Interface edits in a minibinder against a Bifidobacterium hydrolase

The target is a HAD-superfamily hydrolase from Bifidobacterium. Its site combines a helical face, where nonpolar side chains lie among charged ones, with a neighboring pair of prolines and an acidic loop.

Target sequence: MLLKAVFCDLDGTTIDSEPLWHDGEIELATKNGGYWDEDLGWECSGKPVPEVAEHMIERGCTLSIEEIDVQLKAYVFKAEQERLPWIDGVKETLSSLREAGVPVMLVTTSPRPMAENIMQQADGLFLDYVCGDDDCAHKPDPAPYLLAAKKLGIAPEDMAKCVVLEDTFVGLEAGAASGATTIAQTCAIRTDTSSGPQFASIDGYEGIDAAALDGFVRQRLAR

Starting minibinder, 94 residues: NEDKEDEVKNVFILLYFRLESKGSKKAKEVAAKLANKKASDFDEDELREDFSELDDDELLAVIEAFGEEADEDMDKEEKIELLIDIILEIAENQ

Co-folded model of the target and the binder:
Amino acid sequence: MLLKAVFCDLDGTTIDSEPLWHDGEIELATKNGGYWDEDLGWECSGKPVPEVAEHMIERGCTLSIEEIDVQLKAYVFKAEQERLPWIDGVKETLSSLREAGVPVMLVTTSPRPMAENIMQQADGLFLDYVCGDDDCAHKPDPAPYLLAAKKLGIAPEDMAKCVVLEDTFVGLEAGAASGATTIAQTCAIRTDTSSGPQFASIDGYEGIDAAALDGFVRQRLAR
Amino acid sequence: NEDKEDEVKNVFILLYFRLESKGSKKAKEVAAKLANKKASDFDEDELREDFSELDDDELLAVIEAFGEEADEDMDKEEKIELLIDIILEIAENQ
Repeated sequence: MLLKAVFCDLDGTTIDSEPLWHDGEIELATKNGGYWDEDLGWECSGKPVPEVAEHMIERGCTLSIEEIDVQLKAYVFKAEQERLPWIDGVKETLSSLREAGVPVMLVTTSPRPMAENIMQQADGLFLDYVCGDDDCAHKPDPAPYLLAAKKLGIAPEDMAKCVVLEDTFVGLEAGAASGATTIAQTCAIRTDTSSGPQFASIDGYEGIDAAALDGFVRQRLAR
Repeated sequence: NEDKEDEVKNVFILLYFRLESKGSKKAKEVAAKLANKKASDFDEDELREDFSELDDDELLAVIEAFGEEADEDMDKEEKIELLIDIILEIAENQ
């Protein structure tokens, strides 16, 4: 097996978190004089929370941008503490990597308490993590993935033997720029990433195990 | 008491996000630690140690997050003891 490590993004890659954000937006808007629905949630998907808050206010929400930002983040964090919305099959994929002796790291922009909650509920499926509170440049800069590799003792010249799993252009750019074999997960997003810098794409985790991920590395290195 | 565990946790979840861009690294760490912890697991000495890492303004912010006020002439140690009393009372339903 040539595969040295797998680095997983969280939102849209490991967990299907967008519906939680949309639920929080609807709950918060409805309780505060506004109107919101799932279609509006998807129209704003991927935008910074303050920008989503501006749209909620345009639709009648009476809270300030700051209060919407705080309460939406708190809503999602609380919901994730109760139950993580794991993407179907991802736990089986991660288990196959652990059984193969391949280290897996979580690499997320989420704050440390949210990353710690993921680690706790993952029950050993991730060896360690890099999160948004770590002191490094943020995606699309490759620094978070290079930091994760450094924590595992992986030399920069061996990054091509690592897999990055990402879902957004920003994350795919970070993975590709790190030198990793970057694979786009397309199952939990509506954005068409086919023009992105990834080596390949997968749609969900059905049939994706350690051997399949090693196969991507072998294909990439054969070019 | 079990019902009160979610109340303390929720206060620290909200506090963490209010501190995200404005609070000290220590204040964020304390809020994050307590946001992931059940109130029944709080130890008085551990709480005192954690809160001793916060400055006066940060301690005030935590007190206010619980819906309480500090007297004008409270010093840092008095604010810490007030917070411990608030948290333990909620946890023990006193």

All structures are computed, and every binding outcome is inferred from them without any measurement.

On binder helix 1, N10 lies against target K78, while I13, L14 and F17 together cover target V70, K73, A74 and F77. Binder Y16 rests on target P111 and P113 and hydrogen-bonds to D133, and binder R18 and E20 form salt bridges with target E67 and K73, respectively. On binder helix 2, A32 meets target P113 and A35 makes a backbone hydrogen bond to target Q81.

Each variant is made from, and compared with, the best design so far, called the template. Edits always refer to binder residues.

Applied to the template, F17Y, R18F and A32S are predicted to disfavor binding strongly. The edits add hydroxyls beside the target's helical face and P113, and remove the charge that pairs with target E67. The variant cannot be placed reliably on the target, so contacts cannot show which edit is responsible.

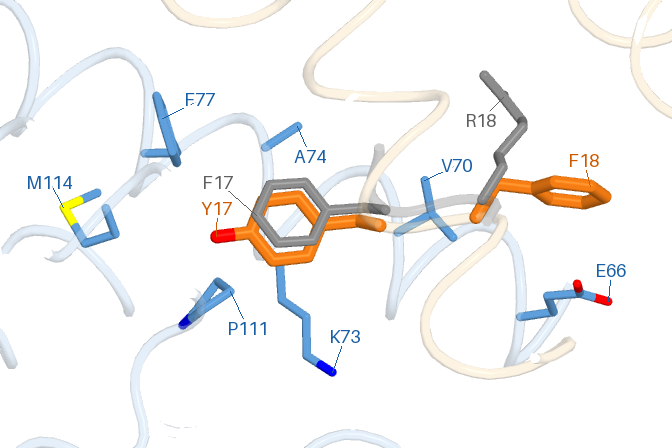
F17Y and R18F near target V70, K73, A74 and F77, with old side chains gray, new ones orange and target residues blue. The close-ups each come from a single predicted structure, whose polar contacts are dashed; the text follows the consensus of the predictions, so the two can differ.

K9T, N10Q and Y16T together likely disfavor complex formation. Binder K9 only grazes target Q81, and N10Q keeps an amide near target K78. Losing the Y16 ring and its bond to target D133 is the most plausible cost, although the new arrangement is uncertain.

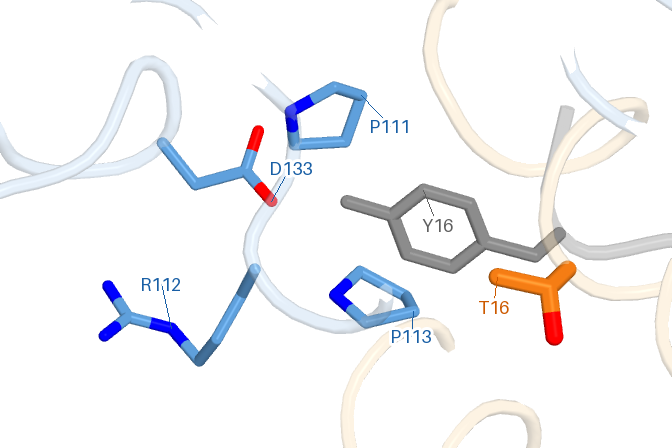
Y16T beside target P111, P113 and D133.

Under I13Y, E20D and A35L, the interface is expected to become neither stronger nor weaker. Binder Y13 keeps target A74 and F77, adds K78 and hydrogen-bonds to Q81. Binder L35 trades the backbone bond to target Q81 for contact with P113, and the shorter D20 loses the salt bridge to target K73. Gains and losses may cancel, and the template is unchanged.

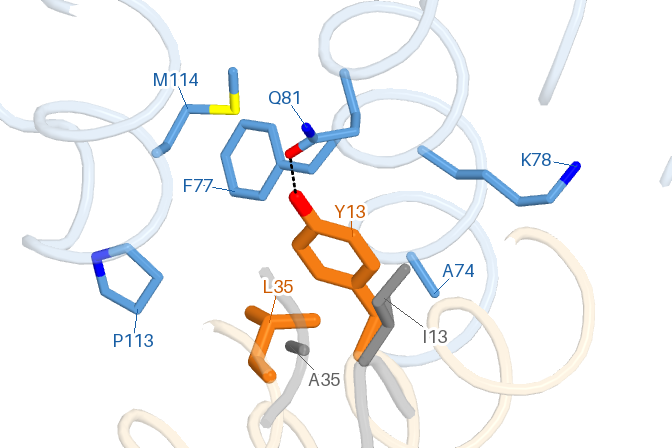
I13Y and A35L with target A74, F77, K78, Q81 and P113.

With R18F applied alone, predicted binding is reduced. Arginine both lies against target V70 and pairs with E67, whereas phenylalanine offers only a nonpolar ring. No dependable pose emerges, but this acidic edge of the site may suit a flexible, positive side chain.

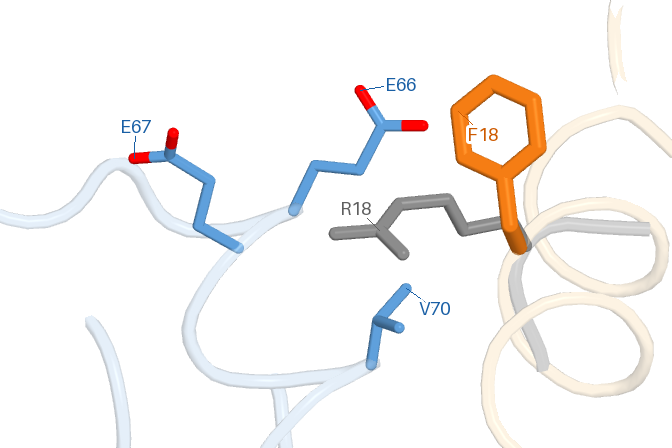
R18F beside target E66, E67 and V70.

The modelled consequence of K9L, I13Y and R18Y is greatly weakened binding, with no well-defined complex. Tyrosine at binder position 13 is tolerated in an earlier combination, so suspicion falls more on the loss of R18 and its salt bridge, though no edit is isolated.

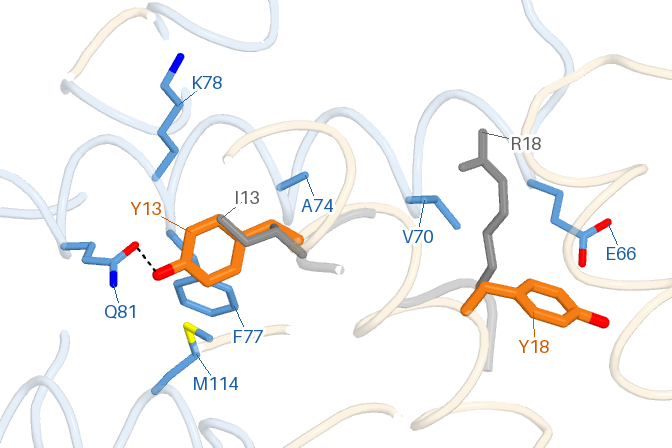
I13Y and R18Y with target V70, A74, F77 and Q81.

Applied to the template, Y16R is computed to disfavor binding heavily. Arginine could in principle pair with target D133, yet the binder finds no convincing placement. Tyrosine probably fits better because it offers the target prolines a flat ring while also donating a hydrogen bond.

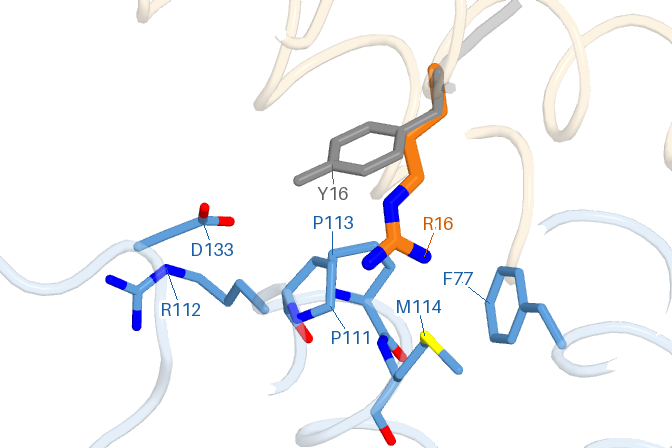
Y16R, laid onto the earlier design's pose, with target P111, R112, P113 and D133.

L14Y likely disfavors complex formation. Leucine touches target A74, and tyrosine extends this to V70 and Q71, but the salt bridge from binder R18 to target E67 disappears. The larger ring may disturb its neighbor one helical turn away, so broader contact need not mean a better fit.

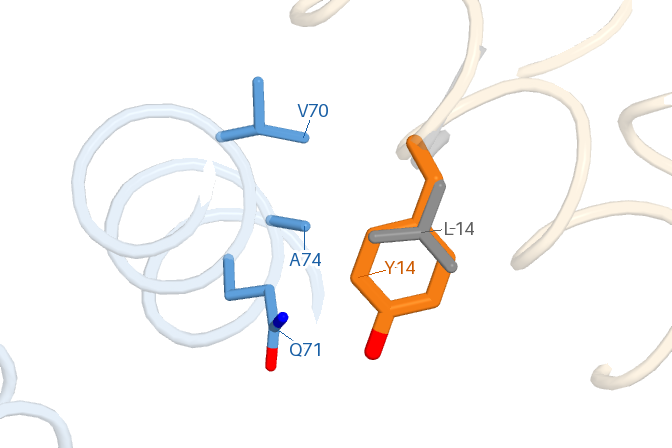
L14Y against target V70, Q71 and A74.

Under L14A, R18Y and N36A, the interface is predicted to become much weaker, and its geometry is unresolved. Binder N36, on helix 2, only brushes the target, so the likelier costs are reduced cover of target A74 and the lost pairing with E67.

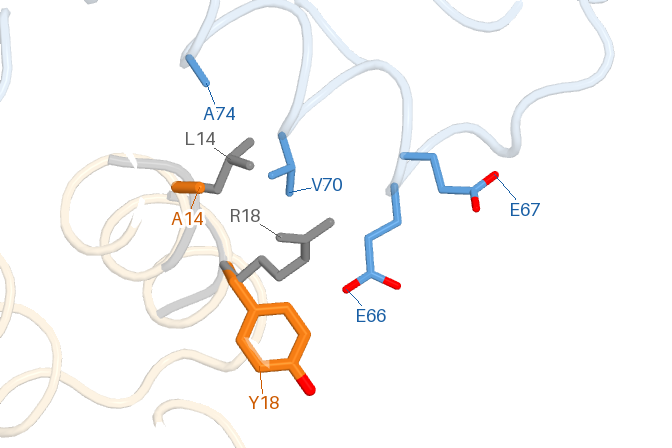
R18Y and L14A near target E66, E67, V70 and A74.

With N10D, L14A and R18Y applied, expected binding is sharply reduced. An aspartate near target K78 might seem complementary, but no reliable complex results. The two edits shared with the preceding variant are a plausible common cause.

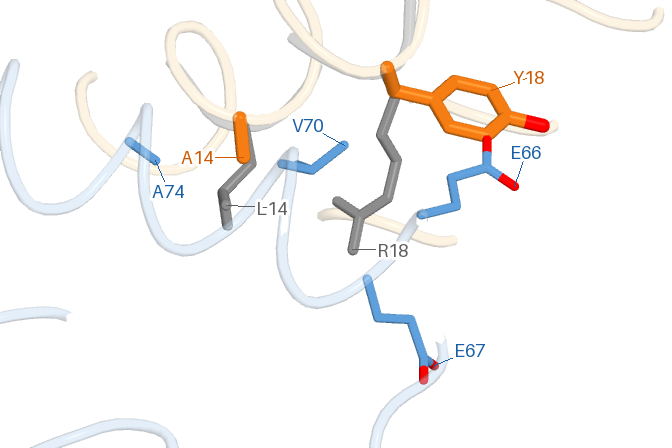
R18Y and L14A with target E67, V70 and A74.

The predicted consequence of N10M, A32S and N36M is greatly strengthened binding. Binder M10 reaches target F77 as well as K78, binder S32 keeps target P113 and adds a hydrogen bond to D133, and binder M36 settles against target R112 and P113. Flexible, nonpolar methionines probably cover these surfaces better than short, polar asparagines, although the edits cannot be credited separately. Elsewhere, binder I13 exchanges target A74 for P113, F17 leaves target F77, and R18 loses its salt bridge, which is thus dispensable in this arrangement. This variant becomes the template.

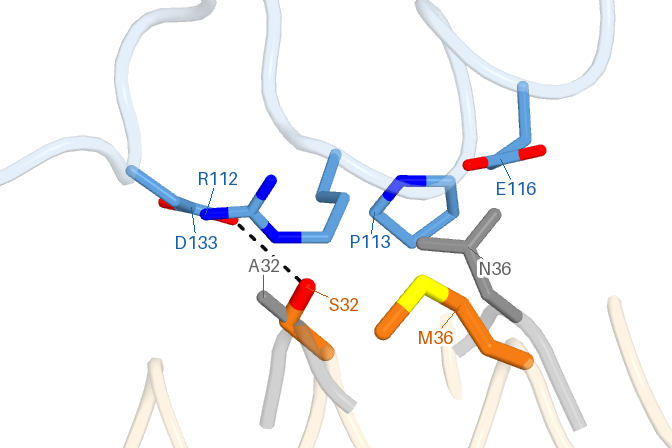
N36M and A32S with target R112, P113, E116 and D133, the old binder laid onto the new pose.

Applied to the new template, L14F, Y16N and S32A are expected to disfavor binding strongly. They remove both hydroxyls that bond to target D133 and place a bulkier residue over A74. Either change could explain why the binder lacks a settled position.

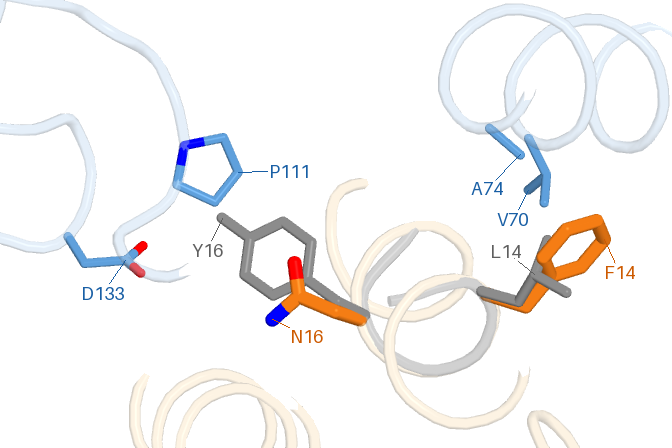
Y16N and L14F near target V70, A74, P111 and D133.

F17Y, R18V and S32A likely disfavor complex formation, by a large computed margin. Valine has less reach toward target V70 than arginine, and alanine cannot replace the serine's bond to target D133. Without a trustworthy pose, these explanations remain tentative.

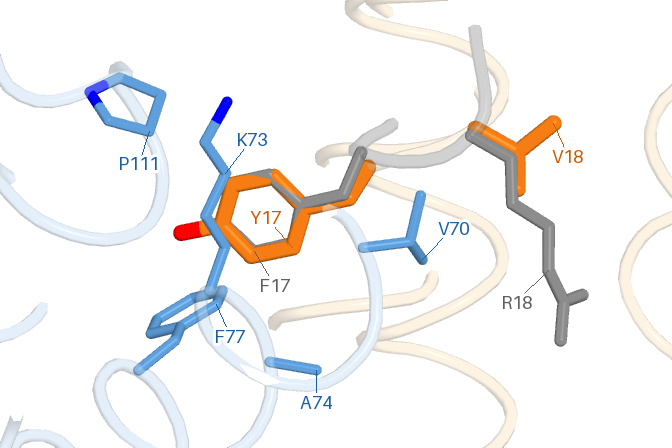
F17Y and R18V with target V70, K73, A74 and P111.

Under M10E, the modelled interface becomes weaker. Methionine lies across target F77 and K78, whereas glutamate scarcely reaches K78 despite its opposite charge. This single edit suggests that nonpolar packing matters more here than charge pairing.

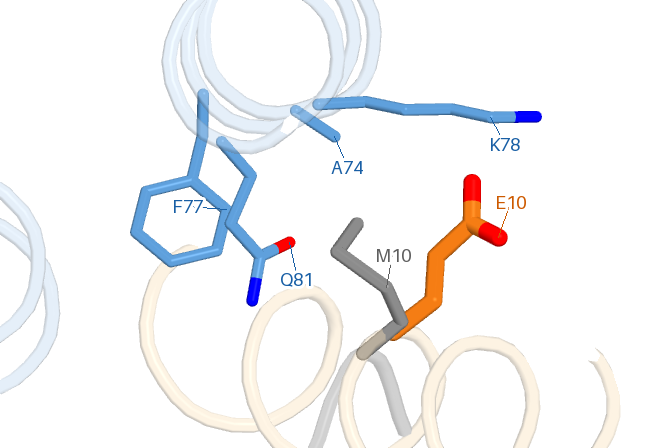
M10E beside target F77 and K78.

With K9L, Y16F and K22R applied, binding is predicted to be reduced. Binder L9 gains packing against target F77 and Q81, and R22 forms a salt bridge with target E66. Binder F16 contacts both target prolines but cannot hydrogen-bond to D133, while M10 loses target F77 and I13 loses target P113. These losses apparently outweigh the gains.

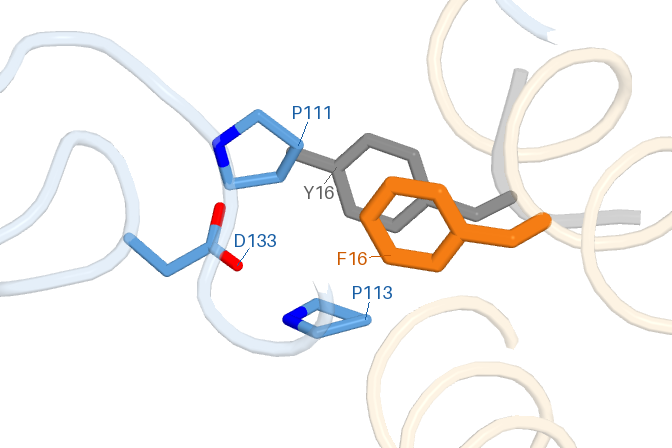
Y16F with target P111, P113 and D133.

The computed consequence of L14A, F17D and M36R is severely weakened binding, with no credible placement. The first two edits strip nonpolar cover from target V70 and A74, and the third puts a positive charge near target R112. All three may contribute.

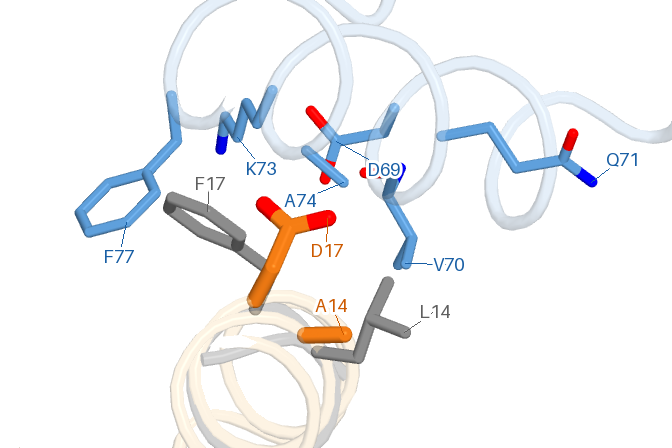
F17D and L14A, laid onto the earlier design's pose, with target D69, V70, K73 and A74.

Applied to the template, R18W, E20Y and A35K are predicted to disfavor binding greatly. Binder W18 still touches target V70, but Y20 gives up the salt bridge with target K73 to lie against P113 and D133, and K35 makes no lasting contact. The binder shifts, gaining some contact along the target helix while M10, I13 and Y16 lose target F77, P113 and P111, respectively. That displacement probably accounts for much of the cost.

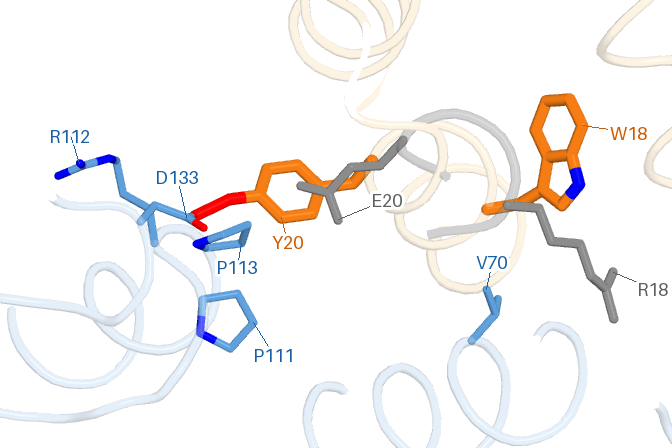
E20Y and R18W with target V70, P113 and D133, the old binder laid onto the new pose.

M10N, L14A and E68G likely disfavor complex formation, and the predicted loss is large. Binder E68 sits in a loop without consistent target contact. The complex is poorly defined, but thinner packing from positions 10 and 14 against target F77 and A74 is the simpler explanation.

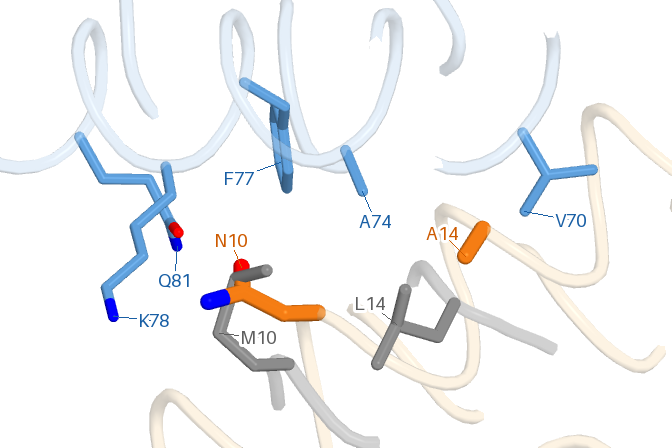
M10N and L14A near target A74, F77 and K78.

With F17Y applied alone, predicted binding is enhanced. Tyrosine retains target V70, K73 and A74 and also reaches P111, while binder Y16 gains packing against target D133. No new hydrogen bond appears, so the benefit may come from spanning the target's helix and loop. The two earlier variants containing F17Y also replace R18, which suggests that accompanying edits can mask a useful one. This edit is kept.

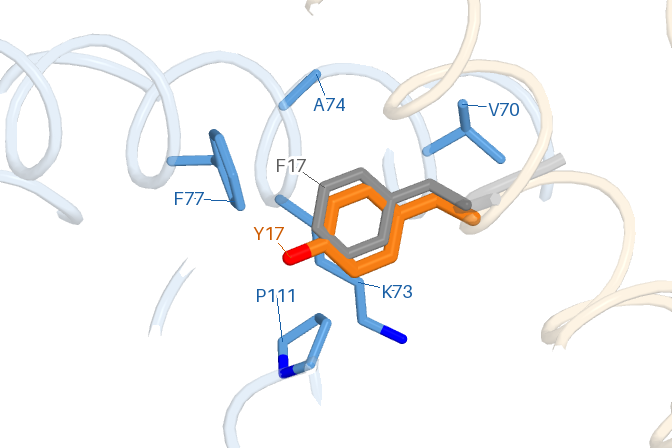
F17Y with target V70, K73, A74, F77 and P111.

The best design overall carries N10M, F17Y, A32S and N36M. Its interface is modelled with confidence, and its predicted binding is far better than that of the starting design.

Final sequence: NEDKEDEVKMVFILLYYRLESKGSKKAKEVASKLAMKKASDFDEDELREDFSELDDDELLAVIEAFGEEADEDMDKEEKIELLIDIILEIAENQ

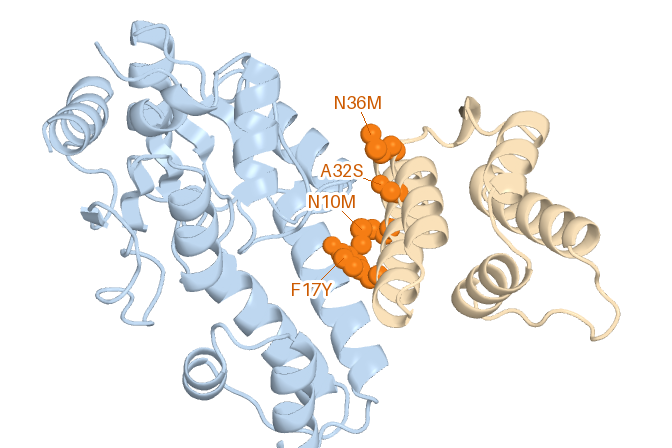
The final complex, with the target pale blue, the binder pale orange and side chains that differ from the start as orange spheres.

The predictions favor a binder that covers the target's helical face and proline pair with nonpolar surface and offers hydroxyls to D133. On binder helix 1, this means methionine at 10 against target F77 and K78, a hydrophobic residue at 13, leucine at 14 over target A74, and tyrosines at 16 and 17 around target P111. On binder helix 2, serine at 32 bonds to target D133, while alanine at 35 and methionine at 36 cover P113, though none of these is tested alone. At the margins of the final model, binder K9 hydrogen-bonds to target Q81, and binder E20 and K25 pair with target K73 and D135.

The predictions disfavor trading packing for an apparently complementary charge at binder position 10 or 16, and enlarging L14 to tyrosine. Every variant that replaces binder L14, Y16 or R18 fares worse, although most carry other edits too, so these residues are best retained.